# Tuning a nanobody against a Streptococcus suis ATP-binding membrane protein

The starting design is a 120-residue nanobody that sits across strands and a neighbouring helix of an ATP-binding membrane protein from Streptococcus suis.

The target sequence, possibly a single domain of the protein: MIIWLNGPFGVGKTTLANILHKRIENSYLYDPELLGDFLQHQLPQTVCPEDFQDYSVWRQSTYKIVFNLATKTDKIIIIPMTIYKKEYYQEIIQQLMQDKIPLEHYILLADKTTQPFWNV

The starting nanobody: QVQLQESGGGLVQPGGSLRLSCAASGFTSNTLSMSWVRQAPGEGREWVSSIFVRSGVIFYAKSVKGRFTIARDNVKNTLYLLMDSLKSDDTAVYYCAKEEIIDASLLTSWGQGTQVTVSS

Here is the predicted structure of the unmutated complex.
Amino acid sequence: MIIWLNGPFGVGKTTLANILHKRIENSYLYDPELLGDFLQHQLPQTVCPEDFQDYSVWRQSTYKIVFNLATKTDKIIIIPMTIYKKEYYQEIIQQLMQDKIPLEHYILLADKTTQPFWNV
Amino acid sequence: QVQLQESGGGLVQPGGSLRLSCAASGFTSNTLSMSWVRQAPGEGREWVSSIFVRSGVIFYAKSVKGRFTIARDNVKNTLYLLMDSLKSDDTAVYYCAKEEIIDASLLTSWGQGTQVTVSS
């Protein structure tokens, strides 16, 4: 099964993912941003867009990797990743649900007090 | 707020059975899981079983798999632990726990516990 943590950048997705990974013994933390960073580093901007979510290869690869993690392991897959666009959500998260992968999607929101951006 | 009350503990002989109940005030959209956790005298807390609320996916600790059954009654807002083939090693205080995702944090609520004693 998959726990997908979505929400604004800097809302604490990675911190919560680490808390969950420590709390849930049989879990695996997957970070899709590492693949995005790799593609942007290795490929010219004429191939990989400035926002790697706009790159179909990143979206398709993220879906395939997560599908294999969820189906070939008995682990709870924890994924801290912001997905902004409905189409990208449909290609990844909704597609995993349509494949009958157990998936819980949480959208993290800041409280009434604005949370500081990254590392505060 | 503590919203959890365990019951059904007691003294039982080896090979016996017990059913624990945890009355909860309800499950919300931000409820991640309900769990049973036990603590033997002089030991740390040991996770026993969890149910993930949105997906209904169930997990058991290796030490109890095949002997214990977790169940949830959504109408009564009650979590159960059916314990079969009890051993002296199962002697502990059994706690019900609720995990909630609130504001990118994990909030754990605990019951007061119910004593299970398996004596030869």

Numbering is sequential along each chain, without an antibody scheme. The nanobody's CDR2 lies along a target strand, where its Arg54 and Ser55 hydrogen-bond to target Glu104, while its Phe52 covers target Met1, Ile24 and Ile76. Leu32 of CDR1 and Ile101 of CDR3 both rest against target Tyr106, and the remainder of CDR3 reaches the helix bearing target Arg23 and nearby loops.

Each round mutates the best design so far, called the template, so mutations always name binder residues. All structures and effects here come from computational predictions assessed at the interface, and none is measured.

## Round 1: Val53Met/Val57Ser

Consider Val53Met/Val57Ser. Relative to the template, predicted affinity is about the same. Binder position 53 only grazes target Glu104 with either side chain. Ser57 keeps the valine's contact with target Met1 and gives up target Pro102, at no evident net cost. The starting design remains the template.

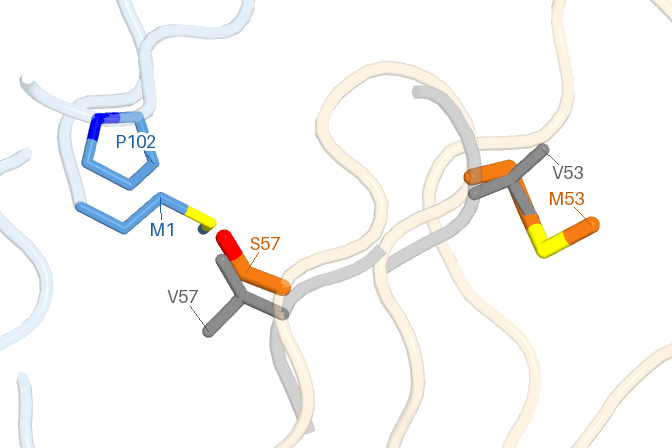
Val53Met/Val57Ser near target Met1 and Pro102, with old side chains in gray, new ones in orange and target residues in blue. In every panel, a dashed line is a polar contact in that particular model; the discussion ignores those that don't recur across predictions.

## Round 2: Leu32Trp

Per the model, Leu32Trp probably lowers affinity sharply. The leucine rests on target Tyr106, whereas the tryptophan variant cannot be placed reliably on the target. A plausible reading is that the large indole ring has too little room here.

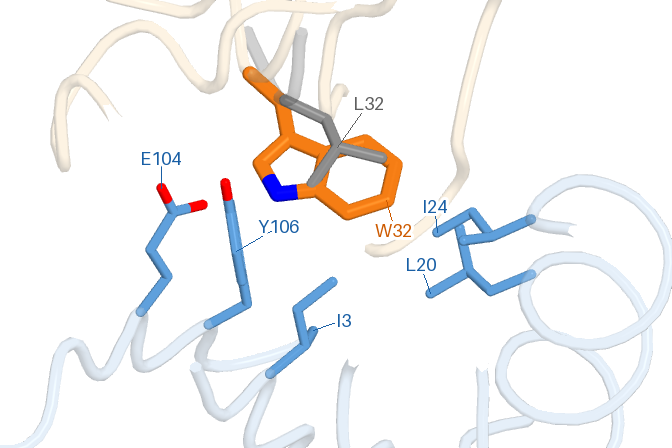
Leu32Trp laid onto the template's pose, among target Ile3, Leu20, Ile24, Glu104 and Tyr106.

## Round 3: Thr31Asn

Predicted engagement of the target by the Thr31Asn variant persists essentially unchanged. Both small polar side chains merely brush target Tyr106, so the swap has little to act on. The template keeps its threonine.

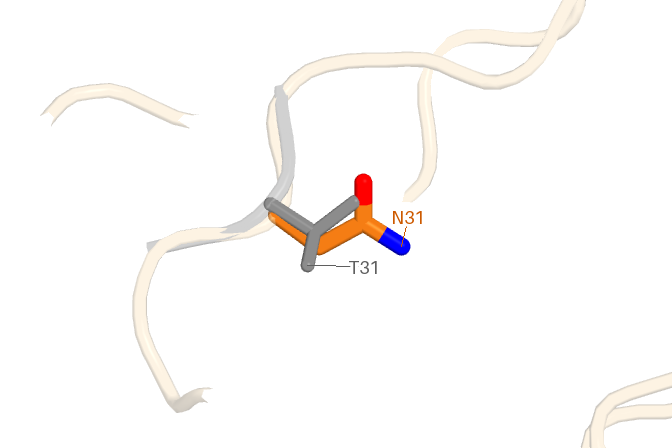
Thr31Asn, with no target residue close enough to be drawn.

## Round 4: Leu32Arg

As a variant of the template, Leu32Arg is predicted to be a far weaker binder. No dependable complex emerges to show what replaces the leucine's contact with target Tyr106. The surroundings are largely hydrophobic, and burying a long, charged side chain there is probably costly.

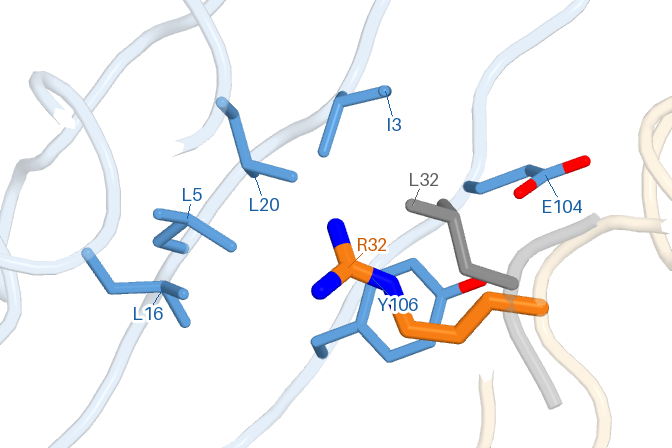
Leu32Arg laid onto the template's pose, among target Ile3, Leu5, Leu16, Leu20, Glu104 and Tyr106.

## Round 5: Val53Phe/Asp103Gly

Consider Val53Phe/Asp103Gly. Relative to the template, predicted affinity is raised. Binder Asp103 presses against target Asp111, bringing negative charges together. Glycine removes the binder's charge and only skims that target loop, while Phe53, like the valine, hardly reaches target Glu104.

Relief of repulsion is the likelier explanation, although neither mutation is tested alone. Both enter the template.

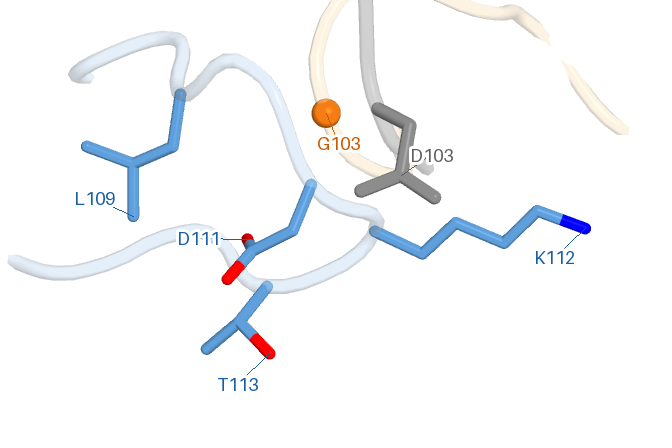
Asp103Gly beside target Leu109, Asp111, Lys112 and Thr113.

## Round 6: Thr108Glu

Per the model, Thr108Glu probably lowers affinity. The threonine's hydrogen bond to target Arg23 becomes a salt bridge, which sounds like an upgrade. But binder Glu99 already pairs with that arginine in the template, and another carboxylate may lose more in shed water and mutual repulsion than it gains. Thr108 stays.

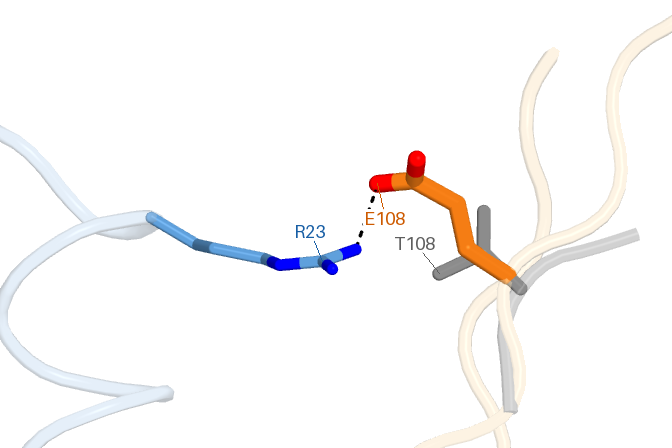
Thr108Glu next to target Arg23.

## Round 7: Arg54Tyr

Modelled engagement of the target by the Arg54Tyr variant wanes steeply. Tyrosine keeps the backbone hydrogen bond to target Glu104, still lies against Glu104 and Tyr106, and even reaches target Pro116. However, the arginine's hydrogen bond to the backbone of target His105 disappears, and binder Ala104 leaves target Leu108. Extra packing seems a poor substitute for a well-placed hydrogen-bond donor.

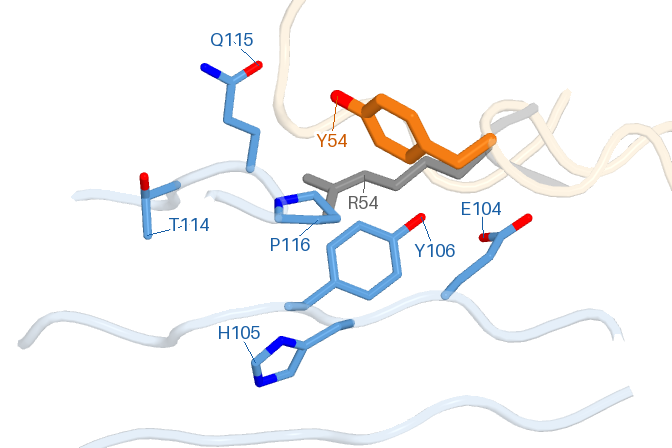
Arg54Tyr with target Glu104, His105, Tyr106, Thr114, Gln115 and Pro116.

## Round 8: Ser55Arg

As a variant of the template, Ser55Arg is expected to bind much more weakly. Serine hydrogen-bonds to target Glu104 through both backbone and side chain. Arginine offers a complementary charge, yet the model finds no convincing way to dock it. The site probably suits a short hydroxyl better than a long cation.

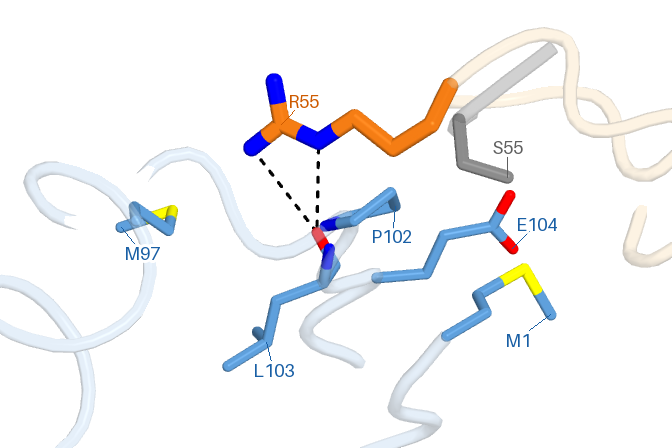
Ser55Arg near target Met1, Met97, Pro102, Leu103 and Glu104.

## Round 9: Ser55Lys/Phe59Tyr

Consider Ser55Lys/Phe59Tyr. Computed affinity is lower than the template's. Lys55 keeps the backbone hydrogen bond to target Glu104 and adds contact with target Leu103, but lacks the serine's side-chain bond. Tyr59 stays on target Ile76 and also meets target Met1. The missing serine hydroxyl would fit round 8, though the tyrosine may share the blame.

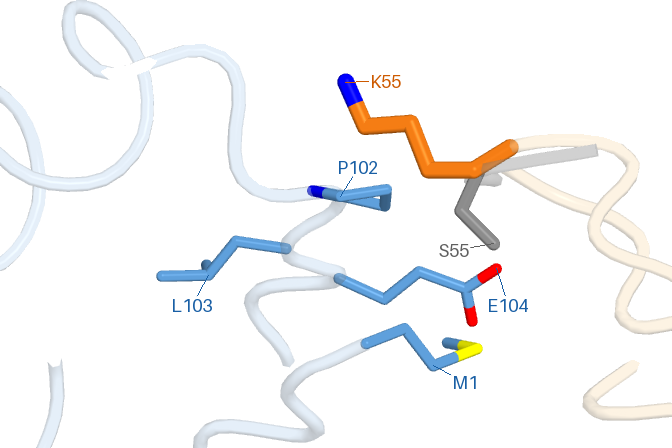
Ser55Lys near target Met1, Pro102, Leu103 and Glu104.

## Round 10: Ile101Tyr

Per the model, Ile101Tyr probably costs a great deal of affinity. The isoleucine nestles against target Leu16 and Tyr106, and with tyrosine the binding arrangement becomes uncertain. A longer ring with a polar tip may not fit a hydrophobic spot that accommodates a compact, branched side chain.

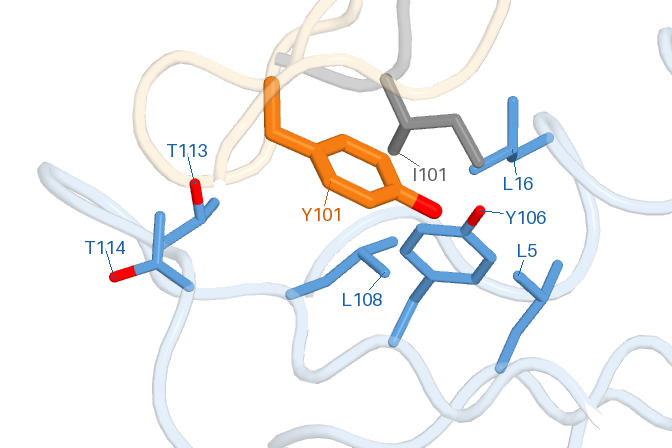
Ile101Tyr among target Leu5, Leu16, Tyr106, Leu108, Thr113 and Thr114.

## Round 11: Glu99Met

Predicted engagement of the target by the Glu99Met variant intensifies. The contacts do not explain why: the salt bridge to target Arg23 vanishes, methionine only grazes target Ile24, and binder Ala104 loses touch with target Gly12. One possibility is that a neutral side chain is cheaper to tuck away here than a carboxylate. Met99 joins Phe53 and Gly103 in the template.

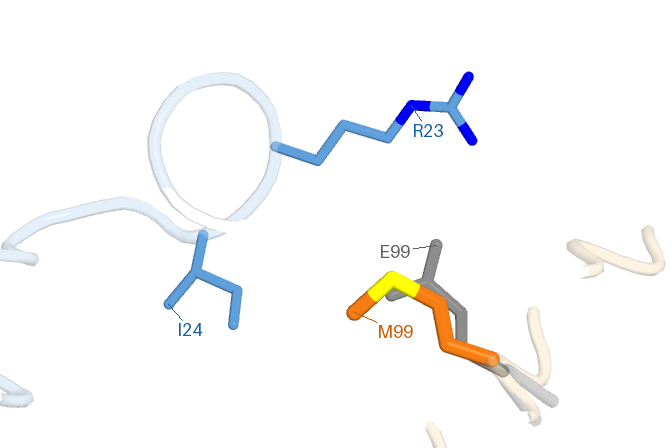
Glu99Met beside target Arg23 and Ile24.

## Round 12: Phe52His/Phe53Lys

As a variant of the template, Phe52His/Phe53Lys is modelled as a far weaker binder, with no trustworthy placement on the target. In the template, Phe52 covers hydrophobic target Met1, Ile24 and Ile76, while Phe53 is peripheral. That makes the more polar histidine the main suspect, but the lysine's effect cannot be separated out.

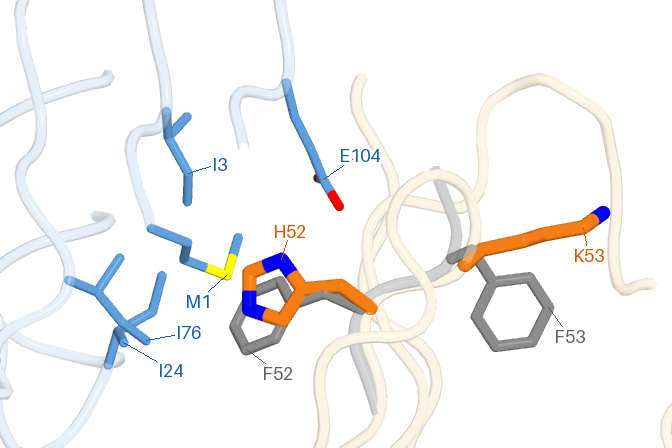
Phe52His/Phe53Lys laid onto the template's pose, with target Met1, Ile3, Ile24, Ile76 and Glu104.

## Round 13: Leu32Phe/Ala104Gly

Consider Leu32Phe/Ala104Gly. Relative to the template, predicted affinity is greatly lowered. Phe32 keeps target Tyr106 and adds target Ile3, Leu20 and Ile24, but CDR3 loosens. In the current template, Ala104 sits against target Val11 and Leu108 and makes a backbone-to-backbone hydrogen bond with target Leu109, whereas glycine manages only glancing contacts.

Binder Ile102 also leaves target Lys112, and binder Leu106 leaves target Arg23. The larger ring may prop the interface open, the glycine may slacken the loop, or both.

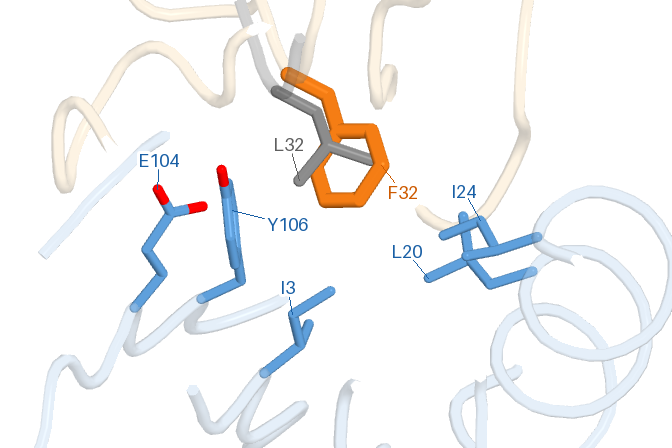
Leu32Phe among target Ile3, Leu20, Ile24, Glu104 and Tyr106.

## Round 14: Phe52Val/Arg54Ser

Per the model, Phe52Val/Arg54Ser probably lowers affinity severely, and it yields no reliable complex. Both side chains shrink. Valine likely cannot span target Met1, Ile24 and Ile76 as the ring does, and serine is probably too short to reach the backbone of target His105. Either loss could dominate.

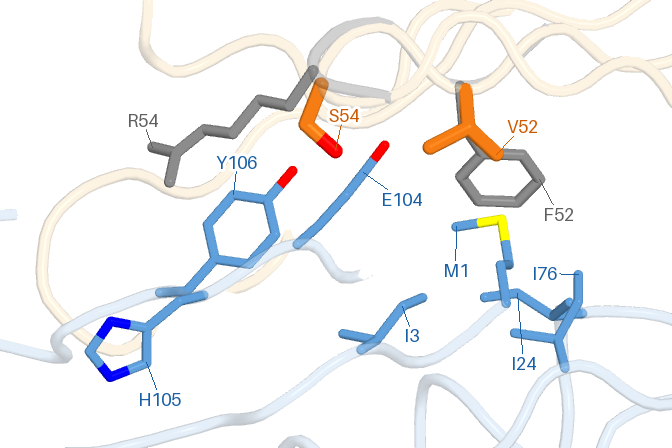
Phe52Val/Arg54Ser laid onto the template's pose, with target Met1, Ile3, Ile24, Ile76, Glu104, His105 and Tyr106.

## Round 15: Val57Ser

Computed engagement of the target by the Val57Ser variant holds roughly steady. As in round 1, serine retains target Met1 and lets go of target Pro102. Binder Ile102 also slips off target Lys112, which suggests that neither lost contact matters much. The template keeps Val57.

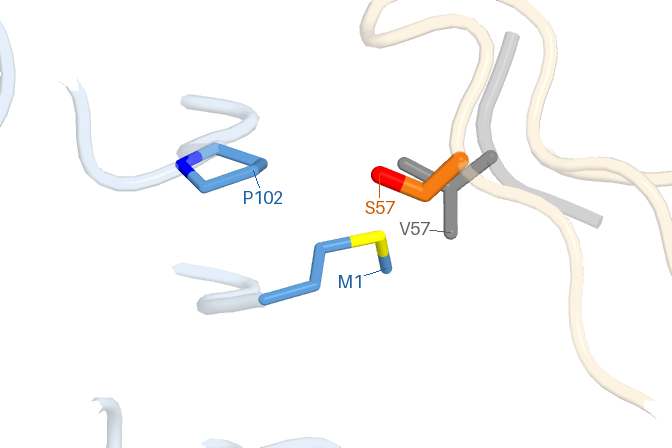
Val57Ser beside target Met1 and Pro102.

## Round 16: Arg54Tyr

As a variant of the template that now carries Met99, Arg54Tyr is again predicted to be a far weaker binder. The backbone bond to target Glu104 survives and the ring finds target Asn119, but the bond to target His105 and the contact with target Tyr106 are gone. Binder Ala104 shifts from target Val11 and Leu108 to Gly12. Both tyrosine rounds thus lose the His105 bond and disturb CDR3.

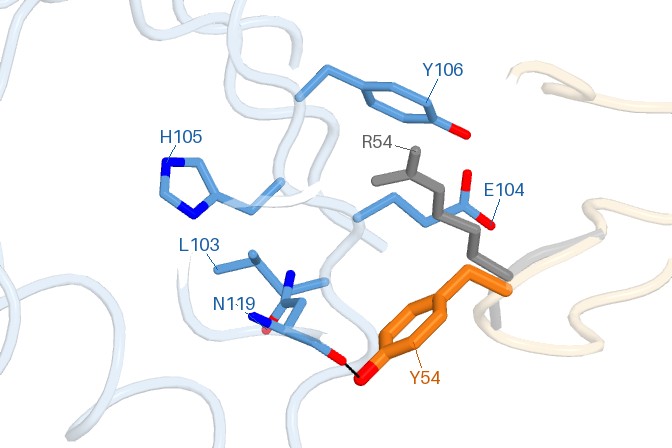
Arg54Tyr with target Leu103, Glu104, His105, Tyr106 and Asn119.

## Round 17: Met99Ser/Ala104Gly

Consider Met99Ser/Ala104Gly. Expected affinity falls far below the template's, and the model cannot settle on a binding mode. Met99 has little direct contact to lose, whereas Ala104 holds CDR3 against target Val11, Leu108 and Leu109. Ala104Gly also features in the large drop of round 13, which points to the glycine without isolating it.

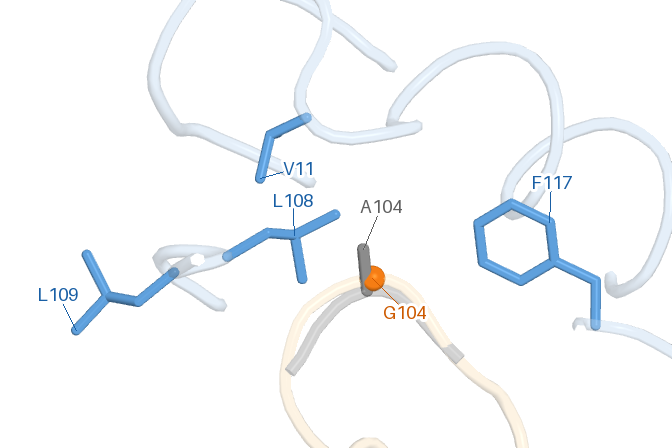
Ala104Gly near target Val11, Leu108, Leu109 and Phe117.

## Round 18: Gly103Asp/Ala104Ser

Per the model, Gly103Asp/Ala104Ser probably lowers affinity. Ser104 stays on target Leu108 and hydrogen-bonds to the backbone of target Val11, but the alanine's backbone bond to target Leu109 is lost. Binder Ile102 also parts from target Lys112.

Like the glycine, Asp103 makes only faint contact, and it shows no close approach to target Asp111 this time. A reshaped loop may therefore explain more than renewed repulsion does.

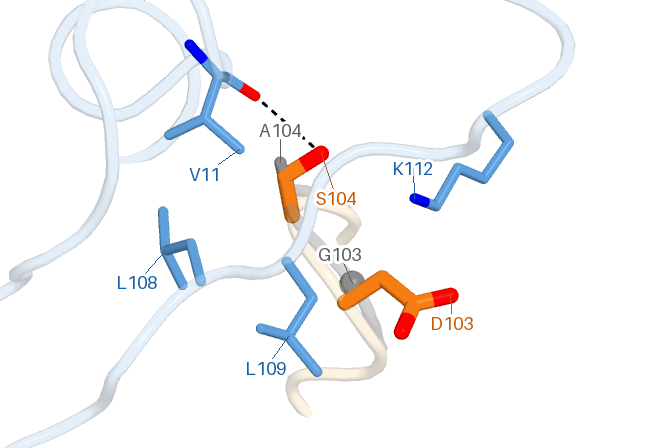
Gly103Asp/Ala104Ser near target Val11, Leu108, Leu109 and Lys112.

## Round 19: Arg54Lys

Predicted engagement of the target by the Arg54Lys variant is about unchanged. Lysine reproduces the arginine's hydrogen bonds to target Glu104 and His105 and its packing against target Glu104 and Tyr106, although binder Ile102 loses target Lys112. Set beside the tyrosine results, this suggests that a long, flexible side chain with a positively charged donor tip is what counts. The template keeps Arg54.

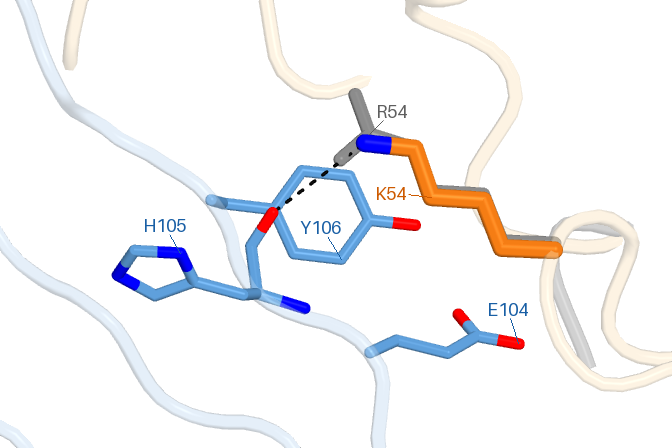
Arg54Lys with target Glu104, His105 and Tyr106.

## The final design

The best design overall is Val53Phe/Asp103Gly/Glu99Met: QVQLQESGGGLVQPGGSLRLSCAASGFTSNTLSMSWVRQAPGEGREWVSSIFFRSGVIFYAKSVKGRFTIARDNVKNTLYLLMDSLKSDDTAVYYCAKMEIIGASLLTSWGQGTQVTVSS

It is predicted to bind far better than the starting nanobody, with moderate confidence in the modelled interface.

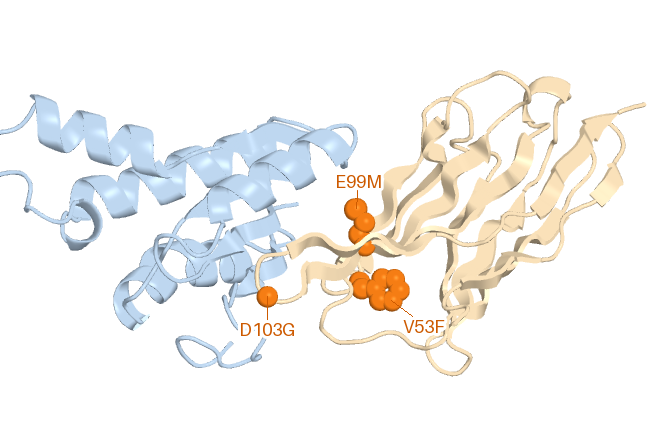
The whole final complex, with the target in pale blue, the binder in pale orange and the side chains that differ from the start as orange spheres.

## What this target wants from a binder

The predictions favor medium-sized aliphatic side chains against target Tyr106, supplied by binder Leu32 and Ile101. Every variant with an aromatic ring at either position fares much worse, as does arginine at 32. The target patch of Met1, Ile24 and Ile76 appears to prefer a large hydrophobic ring like binder Phe52, though that evidence comes from paired mutations.

Along the target strand at Glu104 and His105, the predictions favor precise hydrogen bonding: arginine or lysine at binder position 54, and a small serine at 55. Tyrosine at 54 and long cations at 55 are best avoided. Binder positions 31, 53 and 57 look more forgiving.

In CDR3, the favored combination is Met99, Gly103, Ala104 and Thr108, and variants that replace the alanine all decline, always alongside another mutation. Designs without acidic residues at binder positions 99, 103 and 108 come out ahead, even where the acid would form a salt bridge with target Arg23. On this surface, the predictions favor side chains that fit over ones that simply add a contact or an opposite charge.